The target was a DUF2188 domain-containing protein, represented by this sequence: MQTAKWDFQITQPEQDGDEWRIGYTLISPIAGVPSERIAIDERFHSAHGAIAEATRLAQIHVADLNGEAPTFERPSDSEVPFDKDQRF

The starting binder was a nanobody (VHH), numbered here sequentially along its chain: EVQLVESGGGLVQPGGSLRLSCAASGFTFRVISMSWVRQAPGKGLEWIGRINHRGSTDYNPSLKSLVTISRDNSKNTLYLQMNSLRAEDTATYYCARINSFDNLYFDIWGQGTTVTVSS

The site spanned helix, strand and loop. The target's helical part offered a largely nonpolar patch, Leu57, Ile60 and His61, flanked by the acids Glu53 and Asp64. Nearby, a strand carrying Glu36 through Ile40 led into an acidic loop at Asp41 and Glu42. The nanobody's CDR1 lay on the patch, CDR2 faced the loop and Glu53, and CDR3 met the strand. All structures and all effects on binding described here came from computational prediction, with none measured in a laboratory.

The first variant, N52H, replaced a CDR2 asparagine that rested against the target's Asp41 and hydrogen-bonded to its backbone. Predicted binding was weaker than for the starting design, and the nanobody could not be placed with confidence. A hydrogen bond to backbone demands close approach, which a larger imidazole ring may not have allowed.

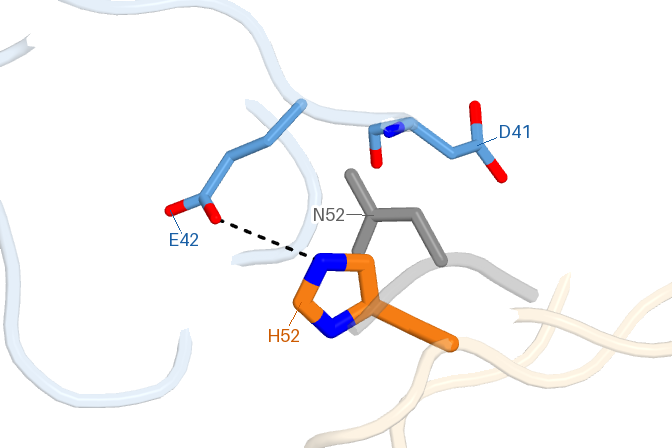
N52H beside target Asp41 and Glu42, with the old side chain in gray, the new one in orange and the target's residues in blue. In every panel, a dashed line is a polar contact in that particular model; the discussion ignores those that don't recur across predictions.

S33Y exchanged a CDR1 serine that also lay against the target's Asp41. This variant scored below the starting design and had no reliable bound arrangement. The space beside the acidic loop was probably too tight for an aromatic ring.

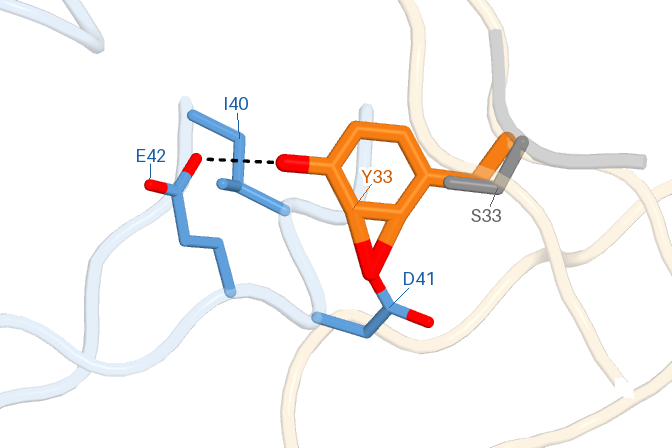
S33Y with target Ile40, Asp41 and Glu42.

V31W/N52K altered the CDR1 valine seated on the target's Leu57, Ile60 and His61, together with the asparagine bonded to the Asp41 backbone. Predicted binding weakened, and no credible complex emerged. Lysine might seem a natural partner for an acidic loop, but it cannot reproduce the geometry of a short amide, and tryptophan may have crowded the helix. Either could have been responsible.

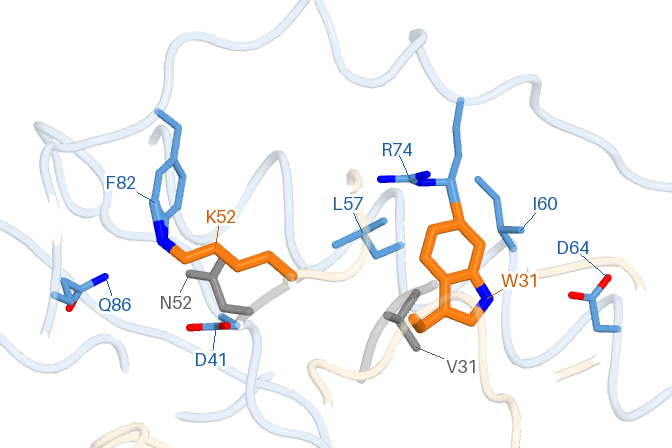
V31W/N52K among target residues including Asp41, Leu57, Ile60 and Asp64.

In CDR1, Thr28 touched the target's His61 and Asp64 and formed a hydrogen bond with the latter. Its substitution, T28I, scored below the starting design and left the binding mode uncertain. Isoleucine keeps threonine's branching but has no hydroxyl, so it probably set extra hydrocarbon against a carboxylate that needed a donor.

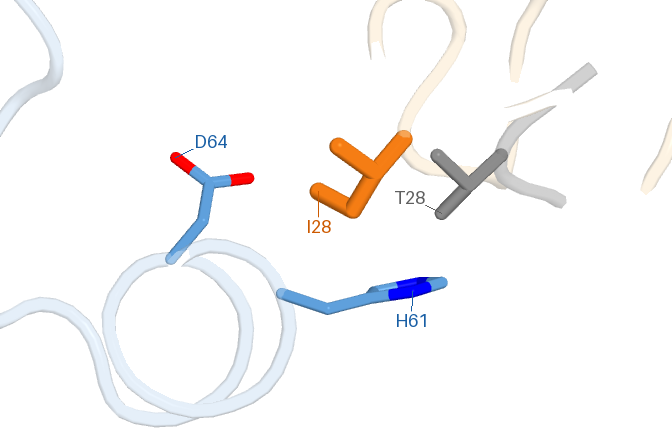
T28I with target His61 and Asp64.

T28G/R30W changed that same threonine along with the binder's Arg30, which lay on the target's Ile60. The pair gave weaker predicted binding, with no dependable structure to inspect. Loss of the hydroxyl was again a plausible cause, although the tryptophan's effect could not be separated from it.

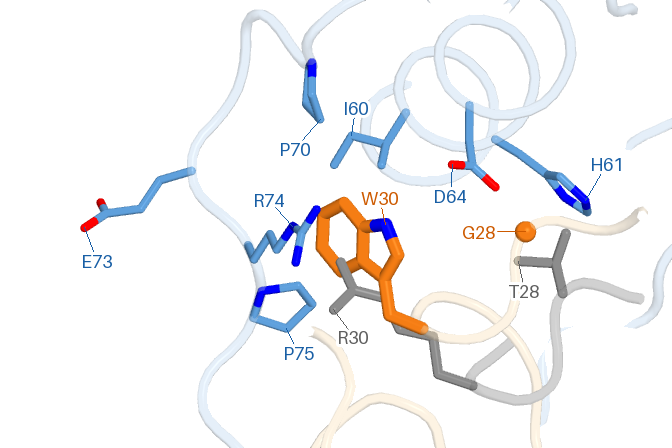
T28G/R30W near target Ile60, His61, Asp64 and Glu73.

R30Q/S33Y replaced the arginine on the target's Ile60 and the serine against its Asp41. The variant scored below the starting design, and its position on the target was unresolved. Since S33Y had done as much alone, the result said little about glutamine at position 30.

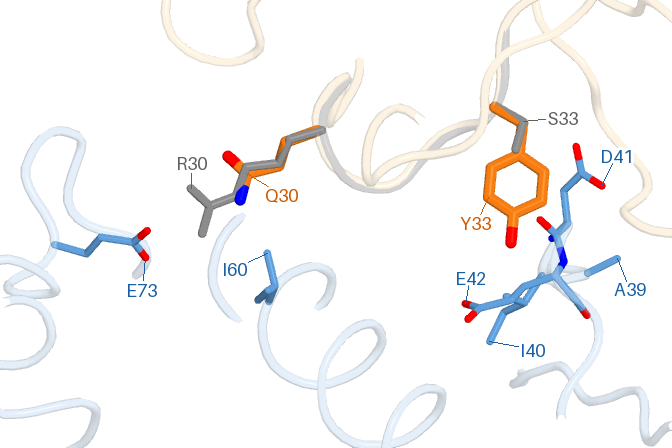
R30Q/S33Y laid onto the earlier design's pose, near target Asp41, Glu42, Ile60 and Glu73.

H53N/F101W involved two binder loops. In CDR2, His53 hydrogen-bonded to the target's Glu42 and Glu53 and leaned on Leu57, while in CDR3, Phe101 only grazed the target's Arg37. Predicted binding was weaker, and the new contacts could not be assigned. Asparagine may have been too short to bridge both glutamates, though the larger ring at 101 could also have interfered.

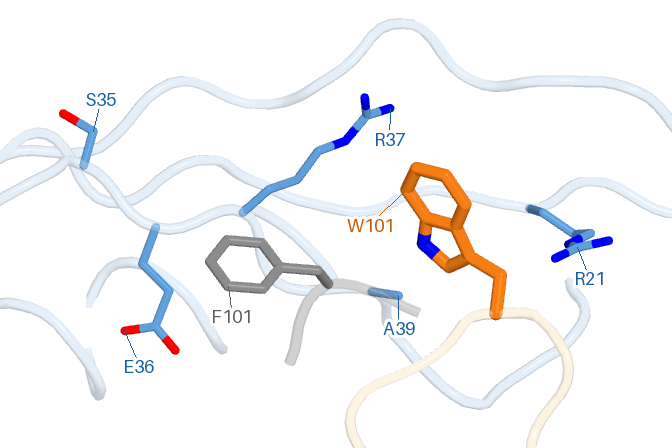
F101W laid onto the earlier design's pose, near target Arg21, Glu36, Arg37 and Ala39.

I32F/R54N changed a CDR1 isoleucine that scarcely reached the target's His61, and a CDR2 arginine that formed salt bridges with the target's Glu42 and Glu53 while lying near its like-charged Arg56. This variant scored above the starting design and became the best design so far. The nanobody shifted, with Phe32 settling against the target's Ile38 and His61 and Asn54 hydrogen-bonding to Glu42. The phenyl ring plausibly filled a gap between strand and helix. Asparagine gave up the salt bridges but also avoided a repulsion, so its net contribution was unclear.

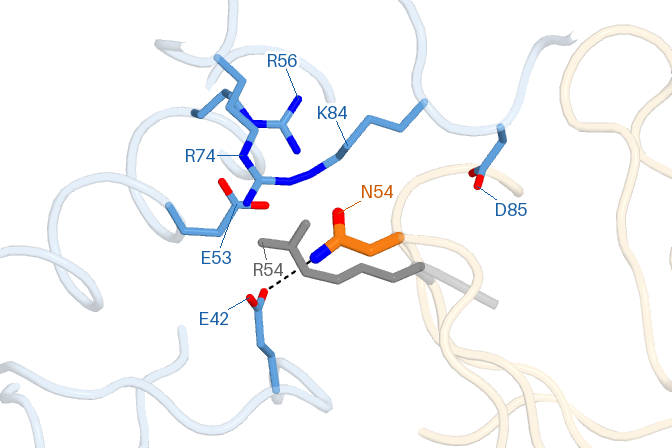
R54N among target residues including Glu42, Glu53 and Arg56.

On this new background, R30I replaced the binder arginine that rested on the target's Ile60. Predicted binding was weaker than for the best design so far. In the altered pose, Ile30 only brushed the target's Trp6 and Leu65, and the neighboring binder residue Val31 lost its contact with Leu57. A nonpolar partner did not guarantee a fit for a nonpolar side chain, perhaps because the contact depended on arginine's length and flexibility.

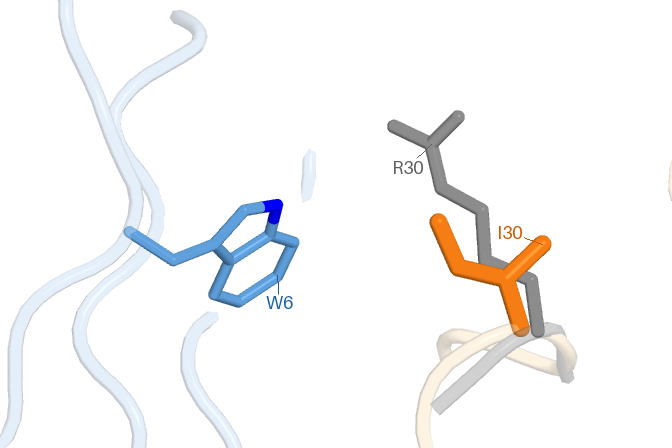
R30I with target Trp6, the old binder laid onto the new pose.

F32M/H53L exchanged the phenylalanine on the target's Ile38 and His61 and the histidine linking its Glu42 and Glu53. The variant scored far below the best design so far and yielded no trustworthy complex. Leucine's side chain cannot hydrogen-bond to glutamates, and methionine lacks a flat, rigid face, so both substitutions may have been costly.

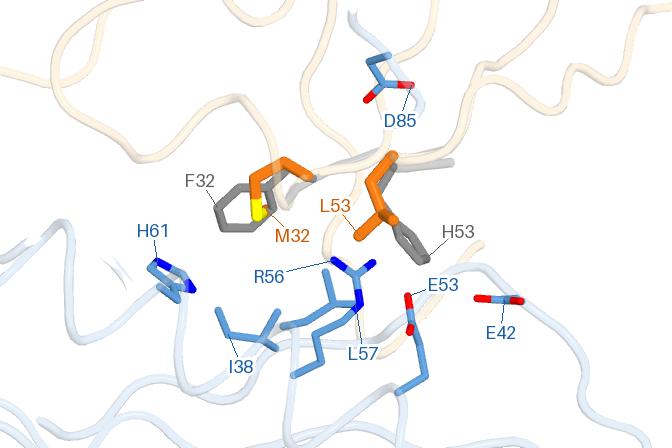
F32M/H53L laid onto the earlier design's pose, near target Ile38, Glu42, Glu53, Leu57 and His61.

N54R/Y105A returned arginine to the position where asparagine bonded to the target's Glu42, and trimmed a CDR3 tyrosine that had no persistent target contact. Predicted binding was stronger, and both substitutions were carried forward. Arg54 regained its salt bridges with Glu42 and Glu53, again near the target's Arg56, and the pose moved so that the binder's Val31 left Ile60. Ala105 made no lasting contact either. The paired salt bridges may have outweighed the repulsion, or the alanine may have helped indirectly by letting CDR3 rearrange.

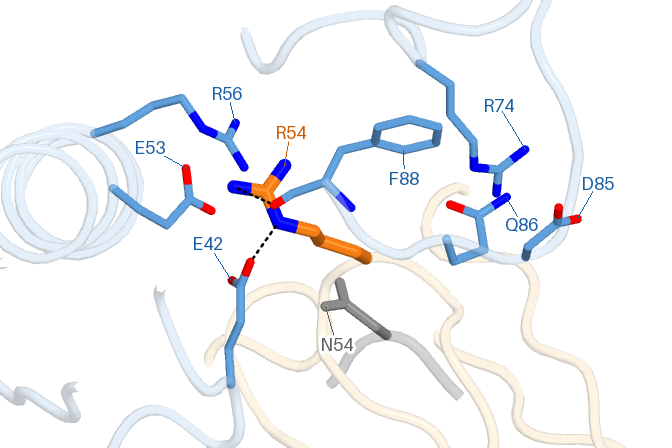
N54R among target residues including Glu42, Glu53 and Arg56.

N103P replaced a CDR3 asparagine in marginal contact with the target's Asp41. It scored above the best design so far and took its place. The pose shifted, but Pro103 had no consistent contact with the target, so its contacts did not explain the gain. Proline restricts the backbone and may have favored a loop shape suited to the site.

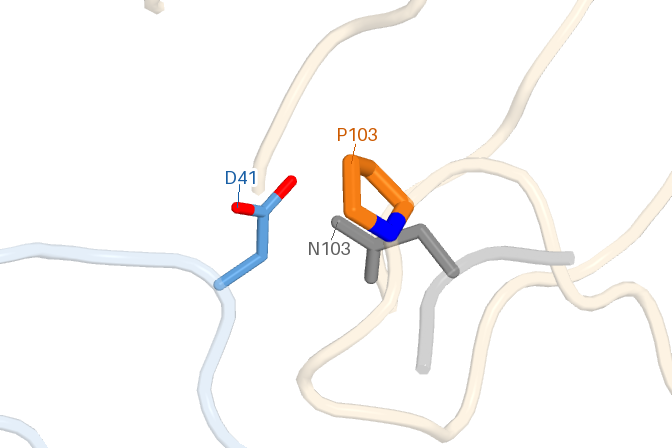
N103P with target Asp41.

By then the binder's Arg30 lay against both Ile60 and Glu73 of the target. With R30Y, predicted binding was much weaker. The nanobody moved, and Tyr30 kept the contact with Ile60 but not with Glu73. As with isoleucine, the result suggested a preference for a long, flexible side chain, possibly helped by a positive charge in these acidic surroundings.

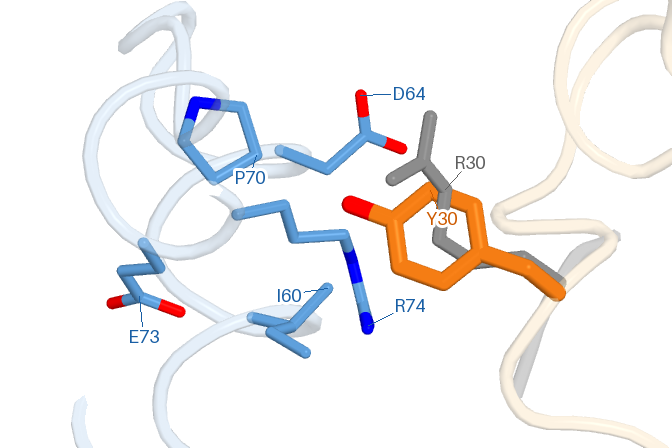
R30Y near target Ile60, Asp64, Pro70 and Glu73.

S56T added a methyl group to a CDR2 serine that just reached the target's Ser78. Predicted binding was essentially unchanged, and the substitution was not kept. The pose shifted and Thr56 had no stable target contact, as might be expected of a position at the rim of the interface.

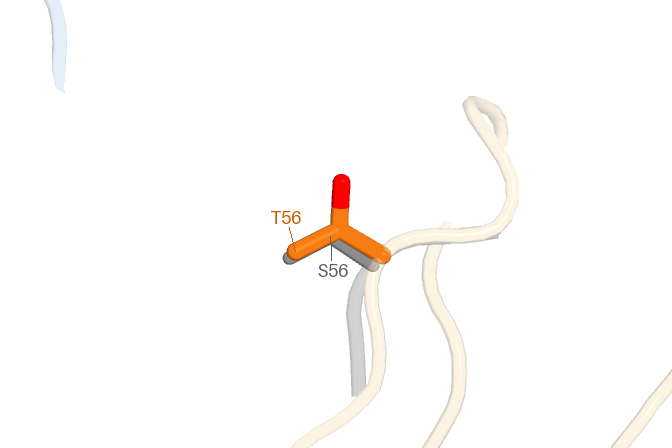
S56T, with no target residue close enough to be drawn.

T28S/F101I changed the threonine on the target's His61 and Asp64, and the CDR3 phenylalanine that had come to rest on its Arg21, Ile22 and Ala39. This variant scored far below the best design so far. In the changed pose, Ser28 kept the hydrogen bond to Asp64 but lost His61, and Ile101 lay on the target's Arg37 instead of the ring's former partners. A new salt bridge from the binder's Arg30 to Asp64 did not compensate. Lost packing was the likely cause, at either position or both.

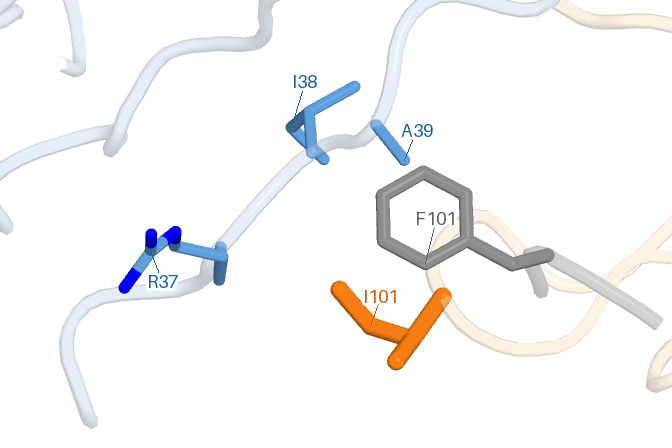
F101I with target Arg37, Ile38 and Ala39, the old binder laid onto the new pose.

S56F/R97Q replaced the serine near the target's Ser78 and a CDR3 arginine that formed a salt bridge with its Glu36. Predicted binding was much weaker, and no bound arrangement could be trusted. Neutral glutamine could not have preserved the ion pair, although a bulky ring at the rim may also have obstructed the approach.

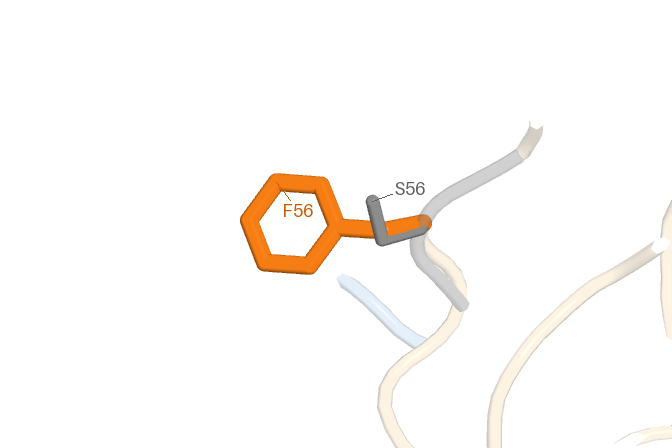
S56F laid onto the earlier design's pose, with no target residue near enough to be drawn.

The best design overall differed from the start by I32F/N103P/Y105A. It scored far above the starting design and had a confidently predicted interface.

Its sequence was: EVQLVESGGGLVQPGGSLRLSCAASGFTFRVFSMSWVRQAPGKGLEWIGRINHRGSTDYNPSLKSLVTISRDNSKNTLYLQMNSLRAEDTATYYCARINSFDPLAFDIWGQGTTVTVSS

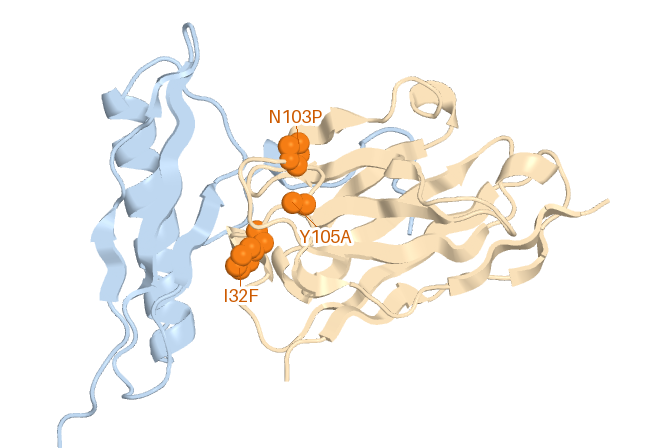
The whole final complex, with the target in pale blue, the binder in pale orange and the side chains of I32F/N103P/Y105A as orange spheres.

Against this target, the predictions favored a binder that combined close packing on the helix with hydrogen-bond donors and positive charges for the surrounding acids. In CDR1, that meant threonine at 28 for the target's His61 and Asp64, a long arginine at 30 for Ile60 and Glu73, a compact valine at 31 for Leu57 and His61, and an aromatic ring at 32 between Ile38 and His61. The target's Asp41 was held by the binder's small, polar Ser33 and Asn52 and by a salt bridge from Arg50, while its Glu42 and Glu53 were met by the binder's His53 and Arg54. In CDR3, Arg97 paired with the target's Glu36, Asn99 hydrogen-bonded to the backbone of Arg37 and Ala39, and Phe101 covered Arg21, Ile22 and Ala39. Proline at 103, and possibly alanine at 105, appeared to help indirectly.

The clearest things to avoid, each shown by a single substitution, were rings at binder positions 33 and 52, a nonpolar replacement for Thr28, and isoleucine or tyrosine in place of Arg30. The preferences at 31, 32, 53, 54, 97 and 101 rested on paired substitutions, and those at 50 and 99 on modelled contacts alone, so they were less certain.